Client: The target is a fimbrillin family protein from Bacteroidales, possibly just one domain of it, and the binder is an 88-residue minibinder. Which surface of the target does the binder cover?
Target sequence: MKTSRHIFMLSAVVLALAACTQNDLADGNNLPEGEYPLVIETTGVKDVASRATVNGNWEGVTDVALQVGAEVKTYTVSASGANKENAMLSSTAPFYWTSRENITVTAWWPYNAADLSMPEVKVKADQSSLENFKSSDYIYAHSDAVEFERPTLEFTHRTARITVALVCGTGVTSLDGAAVSLNGFNTIHENPASVTPYKVSDGFTYDALVAPQTIAQGTTFITVTLNGTTYSYVPDAAIELAAGSRYNYTVKVNAKGLELEGCTITDWTTKVNETIDAEITN
Starting design: SEEQREKDRAVAYRQVKYAVVVLPEDPDDDELAALVFRYARLAVTTGRSAGLSTDELIAGLEREMADYEDDPVARKNQERLVAYIESR

In silico complex, binder last:
């Protein structure tokens, strides 16, 4: 009976579909109500700003909030690709297209479960665990021109990403036991004033996510503690931390040769993504 | 117009893809019926009205499914949707 039921149901559905769908393309821009669900493909990810998570994939993101007009619904994430870098957003109770004209769609993750509203960015103070680092990622997409023929959204991060790479300087042969802190952040929306970054497993590279803001000149921005000595980087100009941007700092840690209390913190790259979408020939 | 038919062909290809991607592993008859009603039916009728043959729909599905090459659930569901399209 199962085999018979399966074949019978497929045949019955096929007949019903043939009877119901013969005229769907007849009306210029208008579409039959309740027949064309909104399904969103996420577009490919650019190096810095466009990936859904800090790992460049949709792992751990199972649903997003999606808004059309005044109404918000949850949409399920169906991740694909070798590293889950692509996603399709669908719903069992979707919005439906009523015309072929472009629509405005906004989407975000995470969301407030009670009312599906978009939360303010609030990052973890302790991002030294992968869980806390990933849970500090907030993503957002908006388009006024979502097309019926190819409905796509591009998600961007609502945070700025700071990367600190430590290197040995004069008189330092090991960075073992180094501790890094990022400091001087505003506390708007209960964000932390200091962040303990996530240490990337390939050496002394540390990542953190922060709400977008400007770090004032003269602020102790980066501290490194090594062998009981604390070194500080104090920027001599304001630093702009923009959403969706990654800021790379190489920090050279010197022991004394001349003066023990200092390390030389060099900032020889301030913004990776200012060149990310540029065409660079050779 | 021919421009509109081209756009509707693109819609048809994506609707077949949607049917494959959102279908659960080993769907029962009710799940398969819901899929055919929501996505696959519209893909076939949209495609036919836009001038796509059965072979063109199947070829379009194969192009759209390139990112799912390593997903055995999606590939099994793709076989189900190819059989559906061939029955139309």
């Amino acid at each position: 009976m199962k085999t018979s039921r399966h074949i019978f149901m497929l045949s019955a559905v096929v007949l019903a579909l043939a009877a119901c769908t013969q005229n769907d393309l007849a009306d210029g821009n208008n579409l039959p109500e309740g027949e064309y669900p909104l399904v969103i493909e996420t577009t490919g990810v650019k190096d810095v700003a466009s990936r859904a998570t800090v790992n460049g994939n949709w792992e751990g993101v199972t649903d997003v909030a999606l808004q059309v007009g005044a109404e918000v619904k949850t949409y399920t994430v169906s991740a694909s690709g070798a590293n889950k870098e692509n996603a399709m957003l669908s719903s069992t109770a979707p919005f439906y297209w009523t015309s072929r004209e472009n629509i405005t769609v906004t989407a975000w993750w995470p969301y407030n479960a009670a009312d599906l509203s978009m939360p303010e960015v609030k990052v973890k103070a302790d991002q030294s665990s992968l869980e806390n680092f990933k849970s500090s990622d907030y993503i957002y997409a908006h388009s006024d021109a979502v097309e019926f023929e190819r409905p796509t959204l591009e998600f961007t991060h609502r945070t700025a990403r700071i990367t600190v790479a430590l290197v040995c300087g004069t008189g330092v042969t090991s960075l073992d036991g180094a501790a890094v802190s990022l400091n001087g952040f505003n506390t708007i929306h209960e964000n932390p004033a200091s962040v303990t970054p996530y240490k990337v497993s390939d050496g002394f590279t540390y990542d953190a996510l922060v709400a977008p803001q400007t770090i004032a000149q003269g602020t102790t921005f980066i501290t490194v503690t090594l062998n009981g000595t604390t070194y500080s980087y104090v920027p001599d100009a304001a630093i702009e931390l923009a959403a969706g941007s990654r800021y790379n700092y190489t920090v050279k840690v010197n022991a004394k040769g001349l003066e023990l209390e200092g390390c030389t913190i060099t900032d020889w790259t301030t913004k990776v993504n200012e060149t990310i979408d540029a065409e660079i020939t050779n | 117009s021919e421009e509109q038919r081209e756009k509707d062909r693109a819609v048809a290809y994506r609707q077949v893809k949607y049917a494959v991607v959102v279908l659960p592993e080993d769907p029962d008859d009710d799940e398969l019926a819901a899929l055919v009603f929501r996505y696959a039916r519209l893909a076939v009728t949209t495609g036919r009205s836009a001038g796509l043959s059965t072979d063109e729909l199947i070829a379009g599905l194969e192009r759209e499914m390139a990112d799912y090459e390593d997903d055995p659930v999606a590939r099994k569901n793709q076989e189900r949707l190819v059989a559906y399209i061939e029955s139309r």

Consultant: It covers a patch made of strands and the loops beside them. Greasy and aromatic target residues, namely Tyr36, Pro37, Val39, Met88 and Phe148, sit among charged ones: Glu41, Arg100, Glu149 and Arg150. The binder's first helix crosses most of this patch. Its second helix reaches the loop around Tyr36, and a later loop lies near Ser80, Gly81 and Asn86. Every structure here, and every gain, loss or tie, is a computed estimate and not a measurement, so whether any design really binds is unknown.

Client: Start with asparagine in place of Asp8, near the beginning of the first helix. What does Asp8 do?

Consultant: It packs against the target's Leu25 and forms a salt bridge with the target's Arg100. With asparagine there, the design ranks lower than the starting one, which stays the best design so far. The model no longer places the binder with confidence, so no new contacts can be read. Asparagine is similar in size but carries no charge, so the likely cost is the salt bridge.

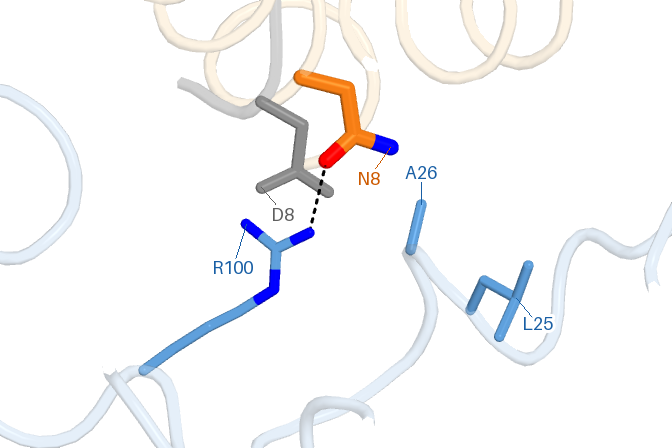
Asparagine in place of the binder's Asp8, with the old side chain in gray, the new one in orange and the target's Leu25, Ala26 and Arg100 in blue. Only one of the repeated predictions is pictured each time, with dashes for its possible hydrogen bonds; the description keeps to bonds found in a majority of the models.

Client: Next, alanine in place of Arg41 in the second helix.

Consultant: Arg41 only grazes the target's Leu17 and Glu35. The alanine version is a poorer predicted binder, and the starting design is kept. Again the predicted placement is too uncertain to show what alanine touches. Losing a positive charge near Glu35 may matter, but such light contacts explain little.

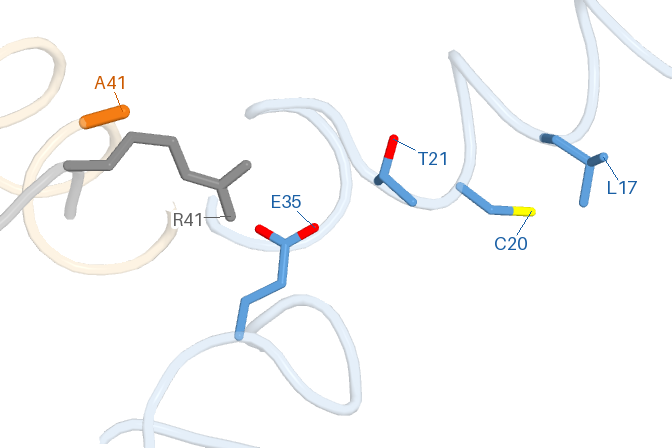
Alanine in place of the binder's Arg41, near the target's Leu17, Cys20, Thr21 and Glu35.

Client: What about tyrosine in place of Gln15, in the middle of the first helix?

Consultant: Gln15 makes only slight contact with the target's Tyr36. The replacement is predicted to boost binding by a large margin, and it becomes the best design so far. Tyr15 now packs firmly on Tyr36, probably because an aromatic ring offers this neighbor more surface than glutamine does. The binder also shifts. Its Tyr18 gains a hydrogen bond to Glu41, Glu31 gains one to Thr92, and Leu42 reaches Pro37, while Lys17 loses Met88, Thr46 loses Leu25 and Tyr68 loses Ser80.

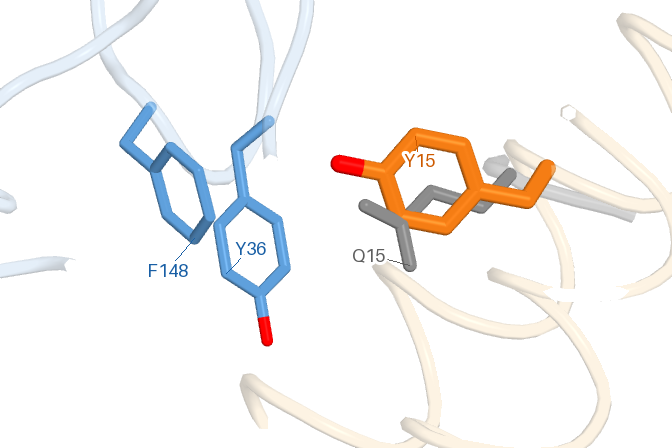
Tyrosine in place of the binder's Gln15, with the target's Tyr36 and Phe148.

Client: On that design, try two replacements together: leucine in place of Lys7 and phenylalanine in place of Tyr15.

Consultant: Lys7 packs on the target's Glu149, and Tyr15 on its Tyr36. The pair ranks lower, so neither is carried forward. Both new side chains keep those partners, yet the pose moves: Tyr18 loses its hydrogen bond to Glu41, and Glu31 loses its contact with Thr92, while Tyr68 regains Ser80. Because the two came together, the drop can't be assigned to either.

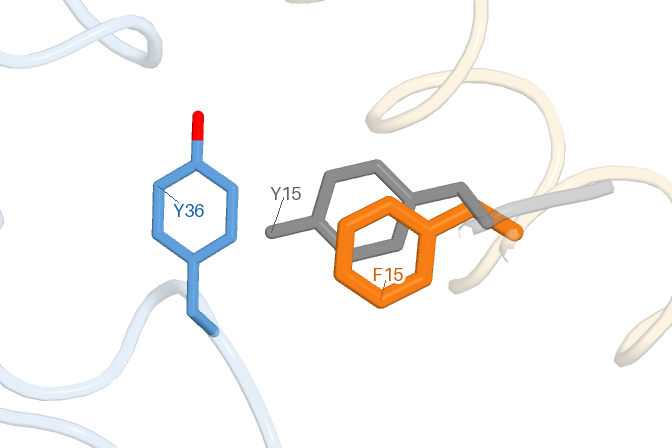
Phenylalanine in place of the binder's Tyr15, beside the target's Tyr36, with the old binder laid onto the new pose.

Client: Then take position 7 alone, with tyrosine in place of Lys7.

Consultant: The lysine's partner is still Glu149. The modelled interface deteriorates, and the best design so far is unchanged. Tyr7 actually touches more of the target, packing on Arg100, Phe148 and Glu149, so added contact doesn't guarantee a gain. One plausible reason is that tyrosine gives up a positive charge beside the negative Glu149. The shifted pose also costs Glu31 its hydrogen bond to Thr92 and Leu42 its packing on Pro37.

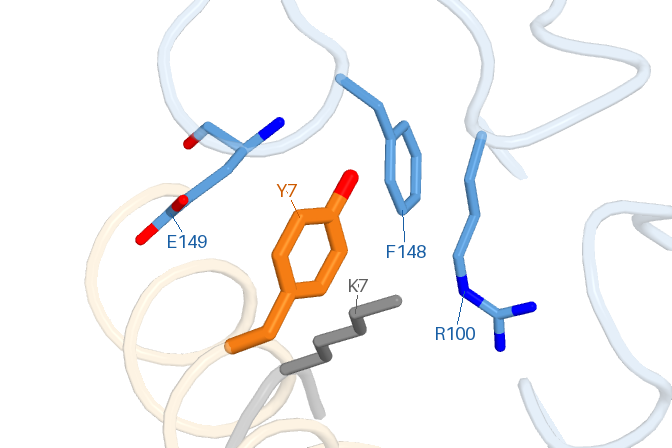
Tyrosine in place of the binder's Lys7, with the target's Arg100, Phe148 and Glu149 and the old binder laid onto the new pose.

Client: And position 15 alone, with isoleucine in place of Tyr15?

Consultant: Tyr15 is the residue packed on Tyr36. Here the prediction is a tie, and the tyrosine version is kept. Ile15 still packs on Tyr36, so a greasy side chain seems able to serve there without a ring. Other contacts trade places: Val11 reaches Tyr36 and Lys17 regains Met88, but Tyr18 swaps its hydrogen bond to Glu41 for one to the backbone of Val39.

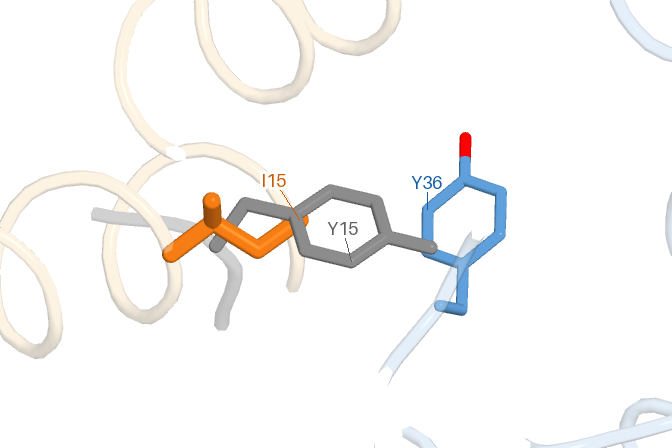
Isoleucine in place of the binder's Tyr15, beside the target's Tyr36, with the old binder laid onto the new pose.

Client: Next door, consider phenylalanine in place of Arg14.

Consultant: Arg14 hydrogen-bonds to the backbone of the target's Phe148 and Glu149 and packs on Glu149 and Pro151. Even so, the phenylalanine version is expected to be a stronger binder, and it becomes the best design so far. Phe14 packs on the target's Arg150. Removing a positive charge from the neighborhood of that arginine may help to offset the lost hydrogen bonds. Lys17 also regains Met88, though Tyr18 and Glu31 give up their hydrogen bonds to Glu41 and Thr92.

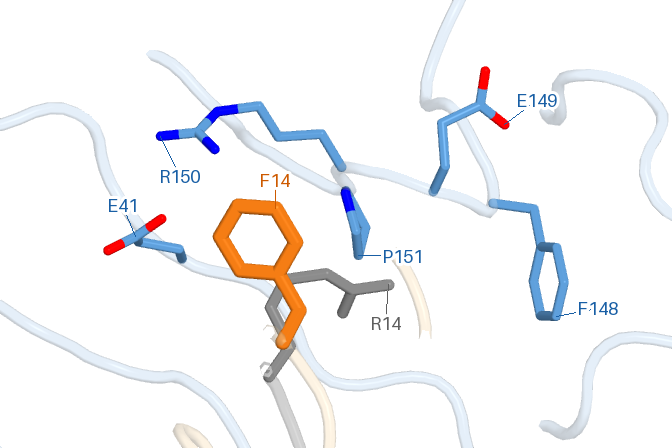
Phenylalanine in place of the binder's Arg14, with the target's Glu41, Phe148, Glu149, Arg150 and Pro151.

Client: Now arginine in place of Ala10, also in the first helix.

Consultant: Ala10 just brushes Glu149. The replacement ranks level with the best design so far, which is retained. Arg10 makes the same faint contact, so its added length and charge seem to find little extra to hold.

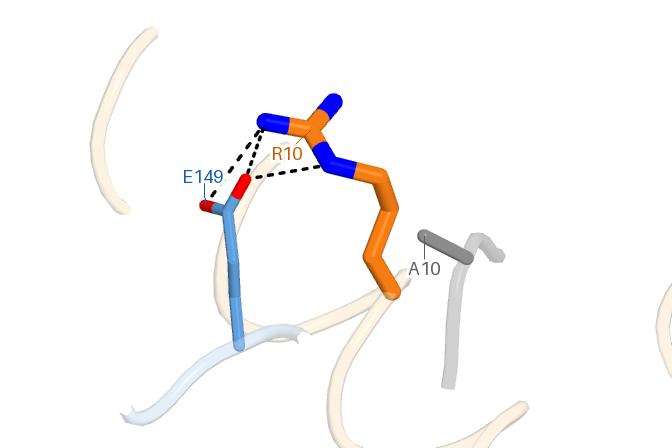
Arginine in place of the binder's Ala10, near the target's Glu149.

Client: Another pair: valine in place of Tyr15, and phenylalanine in place of Arg38 in the second helix.

Consultant: Tyr15 now packs on Tyr36 and Pro37 and hydrogen-bonds to the backbone of Pro37. Arg38 has no lasting contact with the target. Together the replacements are predicted to diminish binding sharply, and both are dropped. The model gives no trustworthy placement for the new side chains. Valine does remove the tyrosine's hydrogen bond, but the pair doesn't show which change does the damage.

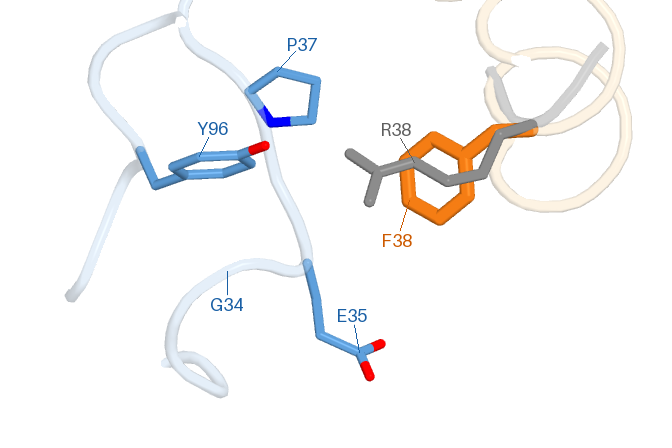
Phenylalanine in place of the binder's Arg38, near the target's Gly34, Glu35, Pro37 and Tyr96, with the variant laid onto the earlier design's pose.

Client: Keep phenylalanine in place of Arg38, but pair it with asparagine in place of Lys17.

Consultant: Lys17 forms a salt bridge with the target's Glu41 and packs on Met88, while Arg38 is again without a steady partner. This pair is also a far poorer predicted binder, and the best design so far stands. No reliable pose emerges. Asparagine can't replace the lysine's positive charge, which is a reasonable suspicion for part of the loss. Phe38 is common to both failed pairs, but it is never tested alone.

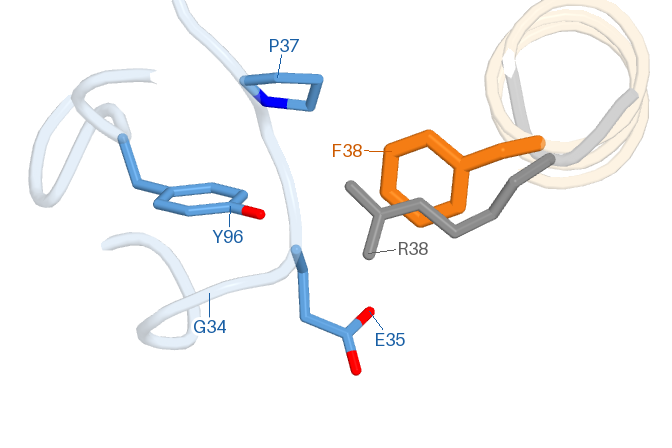
Phenylalanine in place of the binder's Arg38, near the target's Gly34, Glu35, Pro37 and Tyr96, in the design that also has asparagine at position 17, laid onto the earlier pose.

Client: Move along the second helix: tyrosine in place of Leu42.

Consultant: Leu42 packs on the target's Tyr36. With tyrosine there, the design ranks far lower and isn't adopted. Tyr42 packs on Glu35 and Pro37 instead, losing Tyr36. The larger, more polar side chain probably suits this spot less well than compact leucine.

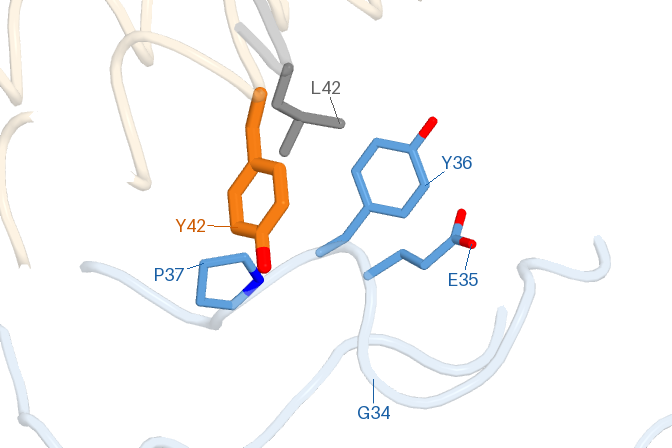
Tyrosine in place of the binder's Leu42, with the target's Gly34, Glu35, Tyr36 and Pro37.

Client: Two smaller changes together: alanine in place of Val21 in the first helix, and valine in place of Thr45 in the second.

Consultant: Val21 packs on Met88, and Thr45 has no steady contact. The modelled interface deteriorates badly, so neither is kept. Ala21 still touches Met88 and Val45 still touches nothing firmly. Elsewhere, Tyr15 loses Pro37 and Thr46 loses its hydrogen bond to Tyr36, while Arg38 gains one to Tyr96. Alanine offers less greasy surface than valine, but the pair leaves the cause open.

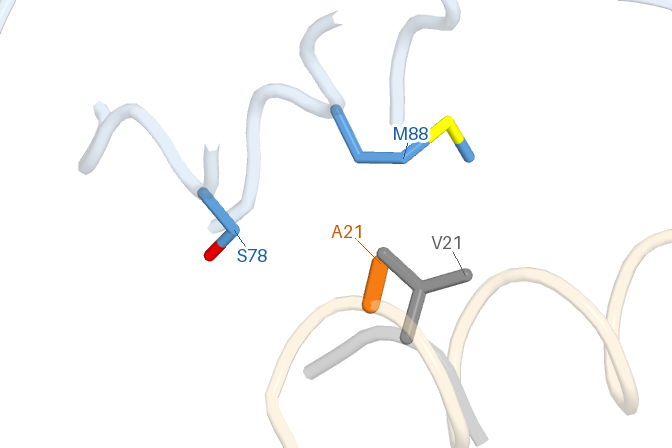
Alanine in place of the binder's Val21, with the target's Ser78 and Met88.

Client: Back to position 42, this time with phenylalanine in place of Leu42.

Consultant: The leucine is still packed on Tyr36. Phenylalanine is also expected to make a much weaker binder, and leucine stays. Phe42 keeps Tyr36, but the pose shifts, and Tyr15 loses Tyr36 while Tyr39 loses Val39. Since tyrosine fares badly here too, the bulk of an aromatic ring is a likely common problem.

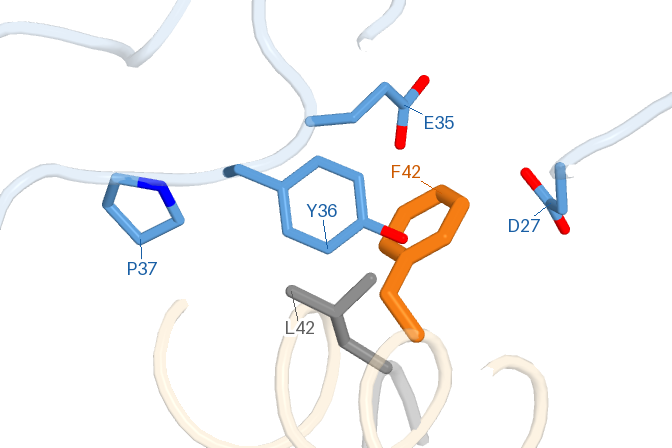
Phenylalanine in place of the binder's Leu42, with the target's Asp27, Glu35, Tyr36 and Pro37.

Client: Then leucine in place of Gln4, near the start of the first helix, together with glycine in place of Glu79 in the fourth helix.

Consultant: Gln4 packs on Arg100, and Glu79 has no steady target contact. The pair is a better predicted binder and becomes the best design so far. Leu4 packs on Gly28 as well as Arg100, and Ala10 now packs on Glu149. Gly79 still has no steady contact. The added greasy contact at position 4 may contribute, but the gain belongs to the pair, as neither is tested separately.

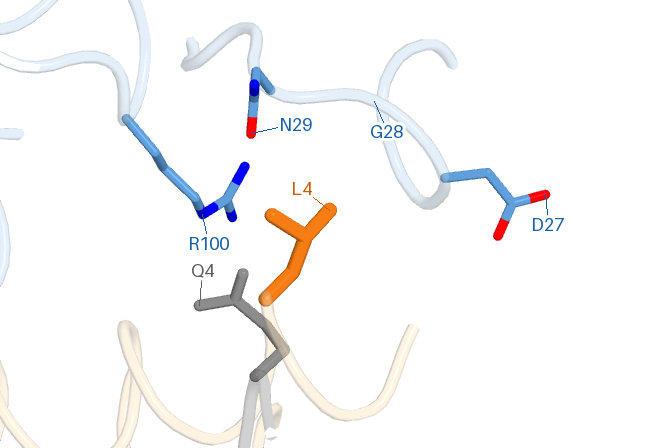
Leucine in place of the binder's Gln4, with the target's Asp27, Gly28, Asn29 and Arg100.

Client: Finally, lysine in place of Tyr68, in the loop after the third helix.

Consultant: Tyr68 lightly touches Glu41, Ser80, Gly81 and Asn86. The lysine version ranks far lower and is set aside. Lys68 finds no steady contact, and Val22 loses Ser78, although Leu42 gains Pro37. Losing the aromatic surface is a plausible cause, and a positive charge in Glu41's vicinity doesn't make up for it.

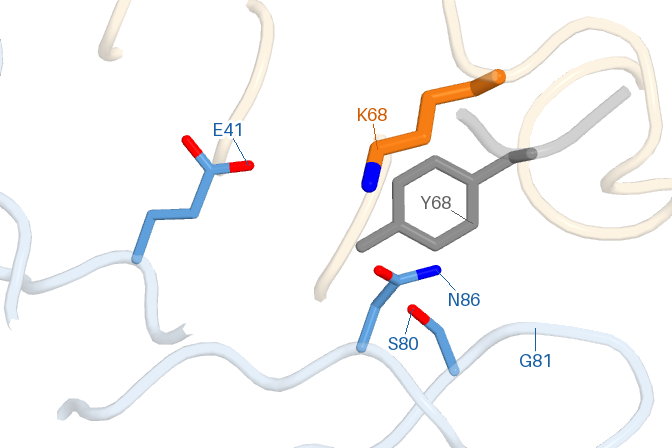
Lysine in place of the binder's Tyr68, with the target's Glu41, Ser80, Gly81 and Asn86.

Client: Which design stands as the overall best, and how does it compare with the start?

Consultant: It is the one carrying Leu4, Phe14, Tyr15 and Gly79, and it is a far better predicted binder than the starting design. Its modelled interface is confident. Phe14 now packs on Val39, Glu41 and Pro151, and Tyr18 hydrogen-bonds to Ser90.
Final design: SEELREKDRAVAYFYVKYAVVVLPEDPDDDELAALVFRYARLAVTTGRSAGLSTDELIAGLEREMADYEDDPVARKNQGRLVAYIESR

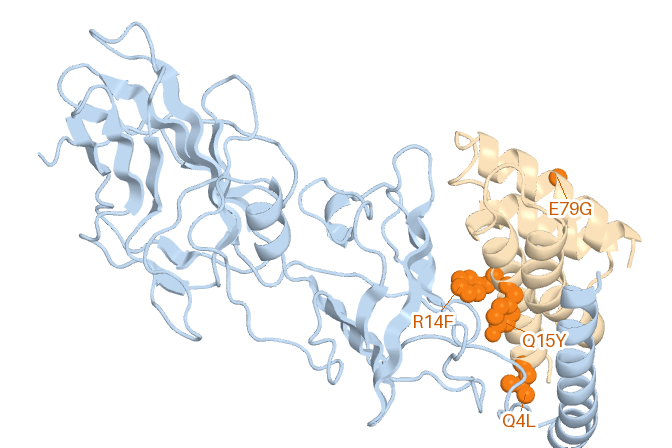
The whole final complex, with the target in pale blue, the binder in pale orange and the side chains that differ from the start as orange spheres.

Client: What, then, does this target want from a binder?

Consultant: The predictions favor a first helix that mixes greasy surface with well-placed charge. At position 15, tyrosine is far better than glutamine against Tyr36 and Pro37, and isoleucine did equally well in an earlier version. Position 14 favors phenylalanine over arginine beside Arg150. Leucine at position 4 is promising against Gly28 and Arg100, though its benefit isn't separated from that of Gly79.

Charge matters at the edges. Keep Asp8 opposite Arg100 and Lys7 beside Glu149. Lys17 opposite Glu41 is worth keeping too, though its replacement was tested only in a pair. Position 10 tolerates either alanine or arginine.

On the second helix, keep leucine at position 42 and avoid aromatic rings there. Arg41 is also best left alone, for reasons the contacts barely explain. Val21 against Met88 and Arg38, which hydrogen-bonds to Tyr96 in the final model, deserve caution, since their replacements failed only in company. In the loop, keep Tyr68 rather than lysine. Above all, don't judge a replacement by its own contacts alone: several kept or widened them and still ranked lower.